Biochemist: The binder covers a patch of bacterial prolyl oligopeptidase made of one face of a helix and the loops and strands beside it.

The target sequence is: MISFAQVRIARPTNQLTKVIPFYTEGLGLPQLSSFTDHAGYSGVMVGLPGREYHLEFTQHEAGSPGAAPTKDNLLVLYIPDPTEFSKAVVRLQNLGYFPVSPENPYWQDKSFTFEDPDGWRVVLFRGTWGEVE

The starting minibinder, 94 residues long, is: SKEKREKLYELGEELADKAEEYKKEKGLKDDEVVEIAVSKNEKLKKVFFVFILGDKQYAANTKETQKKAVEELIKEYGEVFGELAEKVKKVLDE

Backbone model:
Amino acid sequence: MISFAQVRIARPTNQLTKVIPFYTEGLGLPQLSSFTDHAGYSGVMVGLPGREYHLEFTQHEAGSPGAAPTKDNLLVLYIPDPTEFSKAVVRLQNLGYFPVSPENPYWQDKSFTFEDPDGWRVVLFRGTWGEVE
Amino acid sequence: SKEKREKLYELGEELADKAEEYKKEKGLKDDEVVEIAVSKNEKLKKVFFVFILGDKQYAANTKETQKKAVEELIKEYGEVFGELAEKVKKVLDE
């Protein structure tokens, strides 16, 4: 098993200013850092609370790949407290983000699937991984 | 209208409060969860609900989905929520 300290999940965008609010305002994730004009790139890092993980969104001045490559690229957030789950869902709806139908029907129950402005999908799941079937 | 949205929001908050009371009375069983959240957005001129009714869930963001969720609430939990749920249904029909 390899040893590592942190995980970064990076993706491109052509619309940083629209994408970041989905994660910070919509999901309540903290912005950890940002940069501009680094070899033609600007970027924003967004944390995942309680974990050694973060998301990075980058935009190149000459253009980036824009849209999510498939509807099966998921970030899954497990939210076992039903009150916190419902608050997260209504928060996203209040910002104008509404659930979409999942591709894998496994995600139809106990979860809602959302798309960020580029079509990258975030699943809010009411429970934890490894719950009794 | 703004008046209709305020009525829906107020009733939604009453439903949410009653769901909290019900959850406290019944204890902490995941398969019997009743959870109701409501939000109001004046820029979008909409009221949004989330209903968790046991194994069913509704992100009720349209009049149609709100009616469906409220009808399910009346059907499955009418003894507890029926009075408030009927008031919501009436406002949605206005």

How do the two fit together?

Structural biologist: All the structures and binding outcomes here are computed predictions, with no experimental measurement behind them. The binder lays a three-stranded sheet against the target helix running from P82 to N94. Binder residues E35, A37, S39 and N41 follow that helix along the first strand, with F48, V50 and I52 alongside on the second. Binder Q57 and A59 on the third strand, and N61 in the next loop, reach the surface around target F98, P99 and F112.

Biochemist: Tell me what A37Q+S39Y+N61M does to affinity for the target.

Structural biologist: It is predicted to lower it, so the starting design remains the current lead. Binder A37 rests against target S86, while binder S39 and N61 hydrogen-bond to target N94 and Q93, respectively. The variant has no reliable bound arrangement, so its contacts are unknown. Crowding against the helix or lost hydrogen bonds could be responsible, but no single replacement can be blamed.

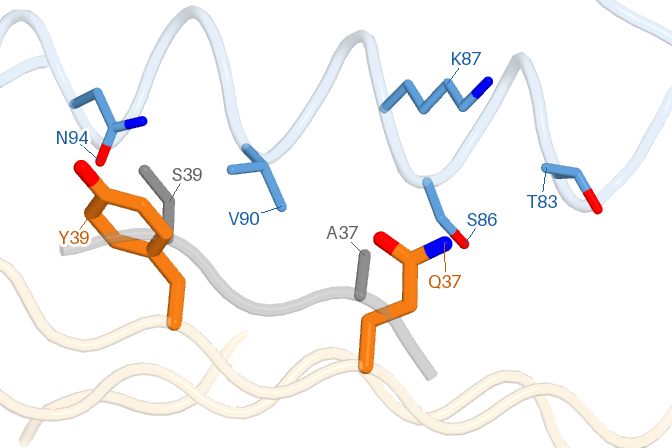
S39Y and A37Q near target S86, V90 and N94, with old side chains in gray, new ones in orange and target residues in blue. Only one of the repeated predictions is pictured each time, with dashes for its possible hydrogen bonds; the text follows the consensus of the predictions, so the two can differ.

Biochemist: Identify the impact of V38L+Y58F+A60T on binding strength.

Structural biologist: Predicted binding strength is about the same, and the replacements are not kept. Before and after, these binder strand positions only graze target V90, F112 and Q93, respectively. Side chains alternate sides along a strand, so these probably point away from the binding face.

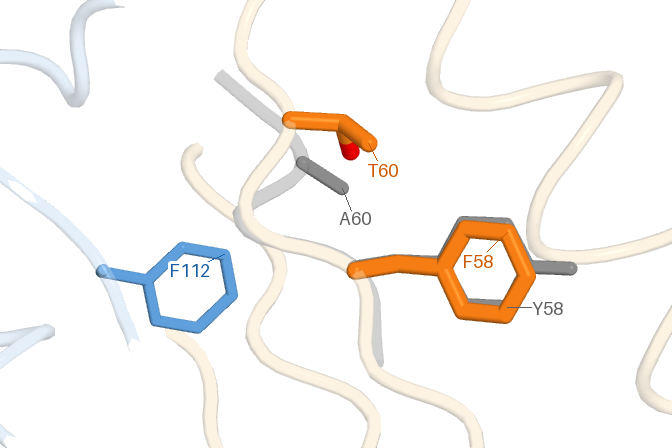
Y58F and A60T, shown with target F112.

Biochemist: Does the V50M+I52H+Q57Y+N61L variant lose or gain affinity relative to the current lead?

Structural biologist: It loses a great deal of predicted affinity. Binder V50 sits against target S86, V89 and V90, and binder I52 against target P82, F85 and R126. Binder Q57 hydrogen-bonds to target R126 and the S111 backbone, and binder N61 to target Q93. The variant cannot be placed with confidence. Disturbing the largely hydrophobic center together with its polar surroundings may be too much.

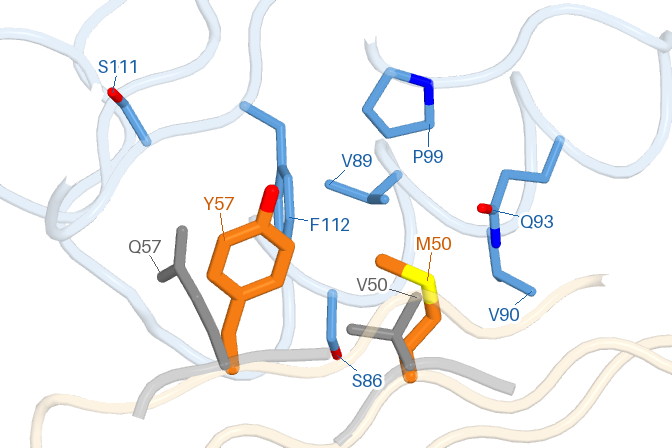
Q57Y and V50M, laid onto the earlier design's pose, near target V89, V90, S111 and F112.

Biochemist: Would F48N+Q57T+N61S make the binder better?

Structural biologist: Probably not; modelled binding looks about unchanged, and the current lead stays. On the second strand, binder F48 touches target Q93, N94 and F98, whereas asparagine reaches only Q93. Binder T57 gives up the glutamine's hydrogen bonds but packs against target F85 and F112, and binder S61 preserves the hydrogen bond to target Q93. Elsewhere, binder A59 loses target P99, while binder K46 picks up target F98. The gains may offset the losses.

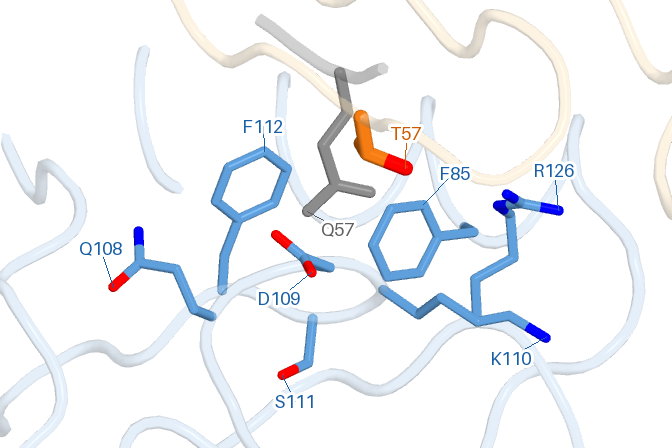
Q57T among target F85, K110, S111, F112 and R126.

Biochemist: Briefly: K40L and binding?

Structural biologist: No appreciable effect is predicted, so it is not adopted. Lysine and leucine at this first-strand position both scarcely reach target N94, which presumably leaves the added hydrophobic surface little to cover.

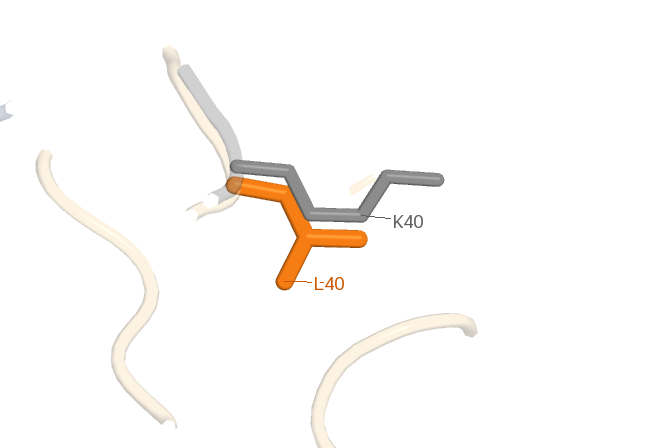
K40L on the binder, with no target residue close enough to be drawn.

Biochemist: What does A37Q+F48Q+Q57W do to affinity?

Structural biologist: It lowers predicted affinity sharply, and no trustworthy complex emerges. All three binder strands change, at sites facing target S86, F98 and F112. Tryptophan may be too bulky where binder Q57 meets the target S111 backbone, and glutamine may crowd the alanine's place, but the effects cannot be separated.

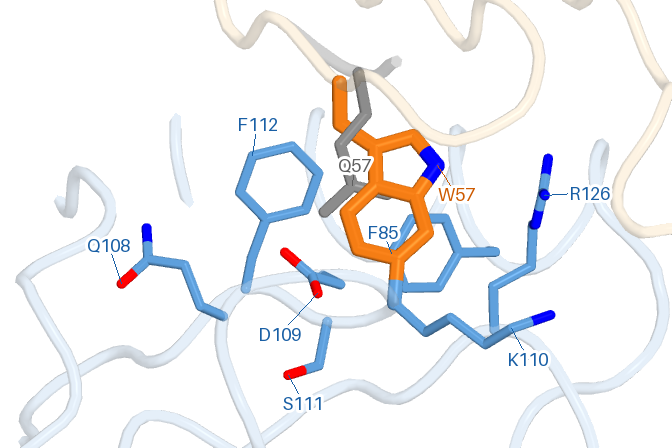
Q57W beside target F85, K110, S111, F112 and R126.

Biochemist: How does A59Q affect binding strength?

Structural biologist: Computed binding strength decreases greatly. Binder A59, on the third strand, tucks its methyl group against target P99 and F112. The variant's position on the target is uncertain, but the likely reading is that a long, polar side chain does not fit this snug, nonpolar spot.

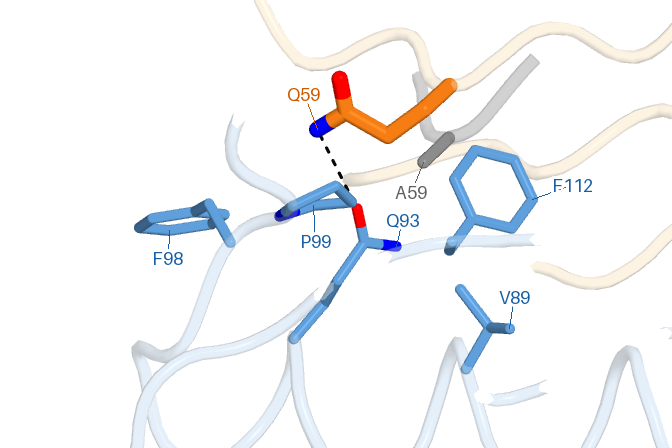
A59Q surrounded by target V89, Q93, F98, P99 and F112.

Biochemist: Is affinity gained or lost with F48Y?

Structural biologist: Lost, according to the prediction. Binder F48 lies against target Q93, N94 and F98, and tyrosine adds only a hydroxyl to its ring. That group might lack room or a hydrogen-bonding partner, although there is no dependable bound structure to show which.

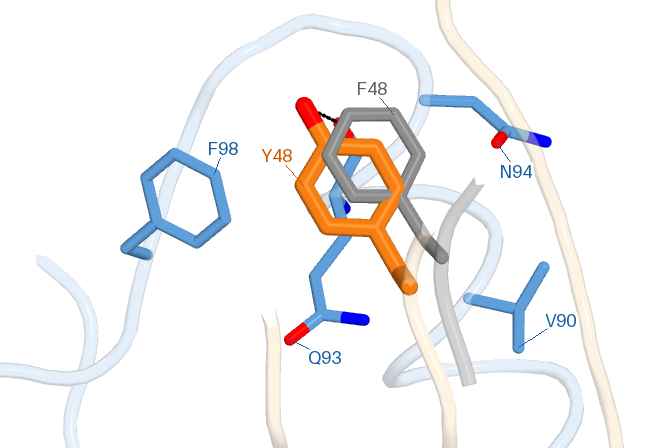
F48Y next to target V90, Q93, N94 and F98.

Biochemist: Would L44D+F48I+F49Y improve the binder?

Structural biologist: Probably not; its predicted binding looks worse, and how it docks is unclear. Binder L44, in a loop, and the F49 side chain hardly meet the target. Suspicion therefore falls on removing the binder F48 ring from beside target F98, though this variant does not isolate that change.

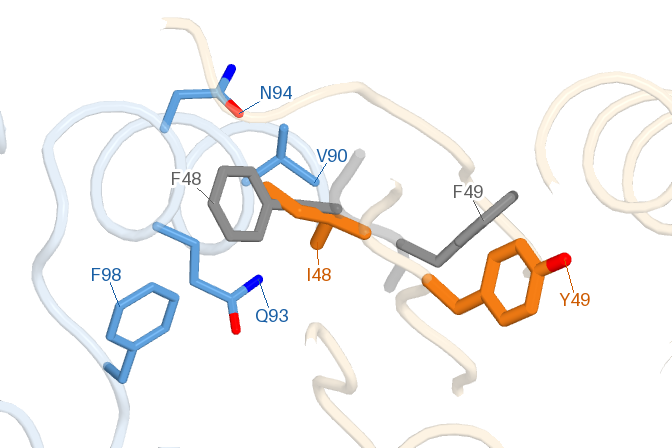
F48I and F49Y with target Q93, N94 and F98.

Biochemist: In short: A37M+L44F+V50Y+A59Q and binding?

Structural biologist: It is expected to impair it severely, with no convincing fit to the target. Binder A37 and V50 lie directly against the target helix around S86, where methionine and tyrosine would need more room. The variant also carries A59Q, already very damaging alone, so the other replacements cannot be judged from it.

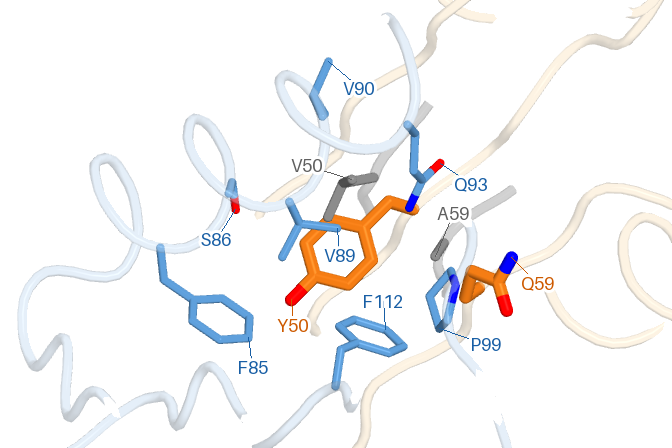
V50Y and A59Q near target S86, V89, V90, P99 and F112.

Biochemist: Tell me what K23Y does to affinity.

Structural biologist: It raises predicted affinity, and this variant becomes the current lead. K23, in the binder's first helix, hydrogen-bonds to target T83; tyrosine instead packs against target P82. Binder E35 also gains packing and a hydrogen bond with target S86. Aromatic rings pair well with proline, so the gain plausibly reflects a closer fit at this end of the target helix.

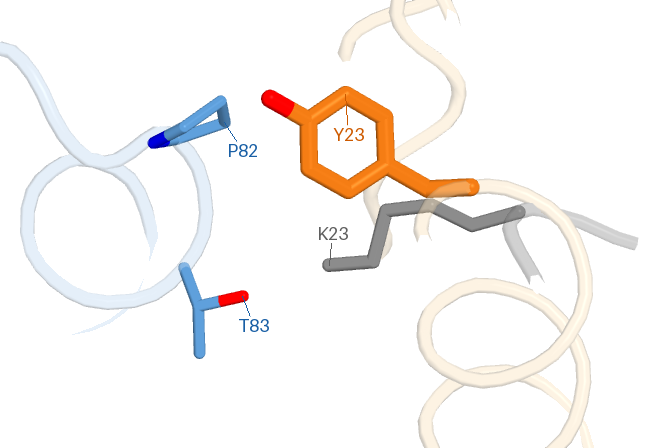
K23Y beside target P82 and T83.

Biochemist: Identify the impact of N41D on binding strength.

Structural biologist: Modelled binding strength falls steeply, so the asparagine stays. Binder N41, on the first strand, touches target N94 and hydrogen-bonds to its backbone. Aspartate is similar in shape but is charged and cannot donate a hydrogen bond. With no reliable placement for the variant, my inference is that this site needs a donor facing a backbone carbonyl.

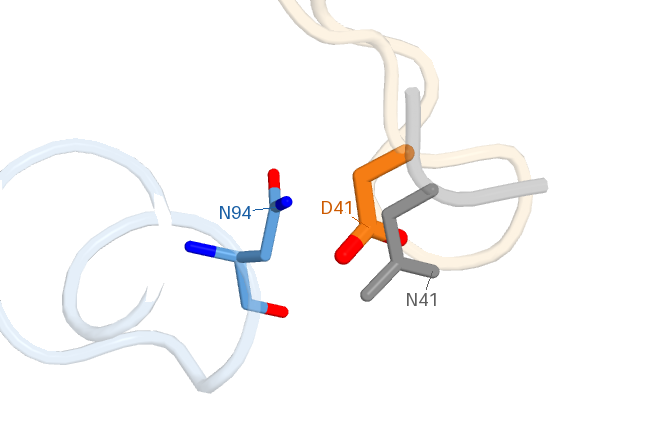
N41D with target N94.

Biochemist: Does E21K+E35D+E76R lose or gain affinity against the current lead?

Structural biologist: It gains predicted affinity, and all three replacements are carried forward. On the first strand, binder D35 retains the glutamate's hydrogen bonds to target T83 and S86 and its packing against P82 and T83, losing only the packing against S86. Binder positions 21 and 76, both helical, make no lasting target contact before or after. A shorter, less flexible side chain or the shift in charge might help, but the contacts do not explain the gain.

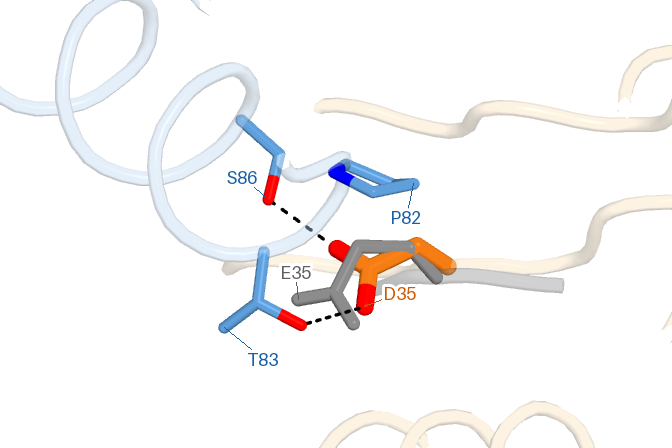
E35D near target P82, T83 and S86.

Biochemist: Would E6K+S39A+T65E+F81L make the binder better?

Structural biologist: Probably, yes; computed binding improves, making this the current lead. Binder A39 gives up the serine's hydrogen bond to target N94 but still rests against V90 and N94, and binder E20 gains contact with target T83. A methyl group may suit the neighboring valine better than a hydroxyl does. The other replacements sit in the binder's helices without steady target contact, yet they could contribute too.

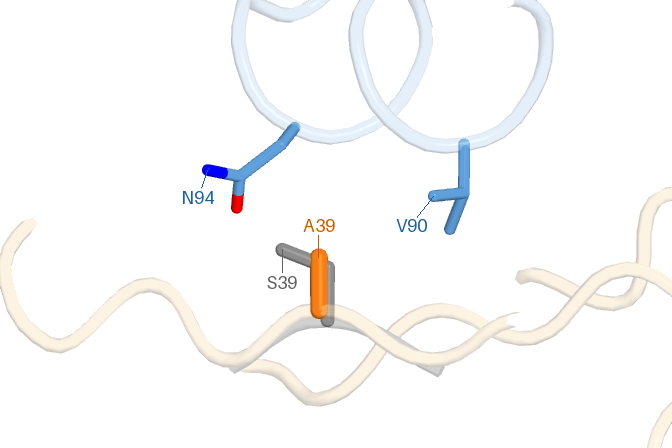
S39A beside target V90 and N94.

Biochemist: Briefly: A37W+A39M+A59N and binding?

Structural biologist: It impairs predicted binding badly. Binder A37 and A39 fit against target S86, V90 and N94, and binder A59 against target P99 and F112. Enlarging all three alanines probably holds the sheet off the target, though the variant's placement is too uncertain to show new contacts.

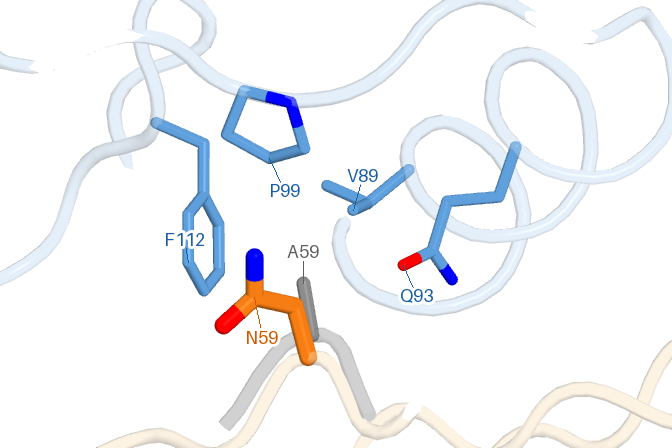
A59N, laid onto the earlier design's pose, near target V89, Q93, P99 and F112.

Biochemist: What happens to affinity with D35Q+F48H+A59I?

Structural biologist: It drops a long way in the prediction. Binder Q35 keeps the hydrogen bond to target T83 but loses that to S86. Binder H48 touches the same residues as phenylalanine, and binder I59 adds contact with target Q93. Binder N41 gains a hydrogen bond to target N94, but the binder F49 backbone loses its bond to target Q93, and binder N61 loses contact with target F98. Isoleucine may be displacing that target glutamine, consistent with limited room at binder position 59, though it is not tested alone.

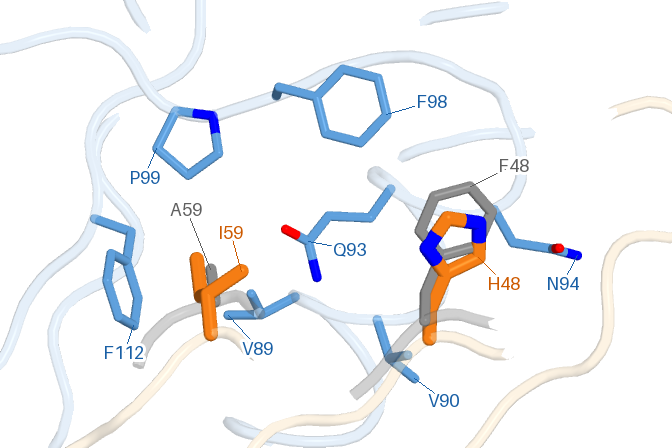
F48H and A59I among target Q93, N94, F98, P99 and F112.

Biochemist: What is the impact of F48I alone on binding strength?

Structural biologist: Predicted binding strength decreases, so the current lead stands. Binder I48 still meets target Q93 and N94 but no longer reaches F98. Binder A39 loses target V90, binder A59 loses target P99, and the binder F49 backbone loses its hydrogen bond to target Q93. Despite a new hydrogen bond from binder N41 to target N94, the branched side chain seems to seat the sheet less well than the flat ring.

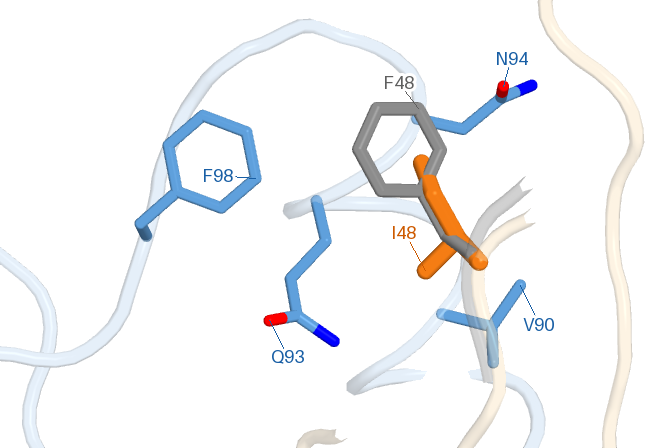
F48I with target V90, Q93, N94 and F98.

Biochemist: Which design comes out best overall?

Structural biologist: The one carrying E6K+E21K+K23Y+E35D+S39A+T65E+E76R+F81L. It is predicted to bind far better than the start, with a confidently modelled interface. In that complex, binder Y23 both packs against target P82 and hydrogen-bonds to T83, and binder D30 forms salt bridges with target K110 and R126.

Its sequence is: SKEKRKKLYELGEELADKAEKYYKEKGLKDDEVVDIAVAKNEKLKKVFFVFILGDKQYAANTKEEQKKAVEELIKRYGEVLGELAEKVKKVLDE

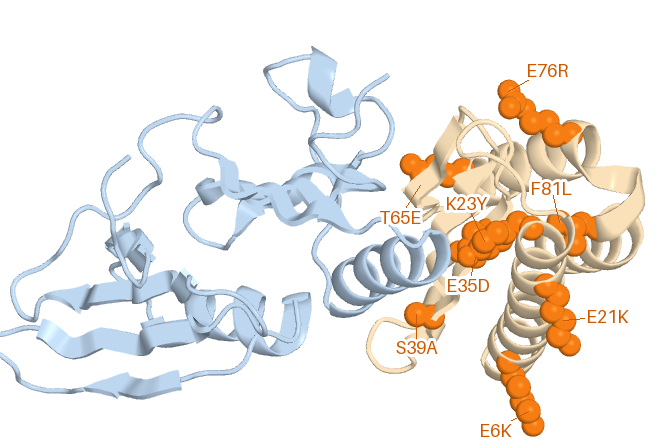
The whole final complex, with the target in pale blue, the binder in pale orange and side chains that differ from the start as orange spheres.

Biochemist: So what does this target want from a binder?

Structural biologist: The predictions favor a sheet lying close against the target helix, with small side chains at binder positions 37, 39 and 59 around the hydrophobic V50 and I52. Of those, only position 59 is tested alone. Near target P82, T83 and S86, they favor tyrosine at binder position 23 and a hydrogen-bonding carboxylate at 35. At the helix's other end, they favor binder N41 against the target N94 backbone and binder F48 against target F98. Binder Q57 and N61 supply further hydrogen bonds, although smaller polar residues at 48, 57 and 61 are tolerated together.

They argue against aspartate at binder position 41, tyrosine or isoleucine at 48, and added bulk where the sheet already meets the target closely, most clearly at 59.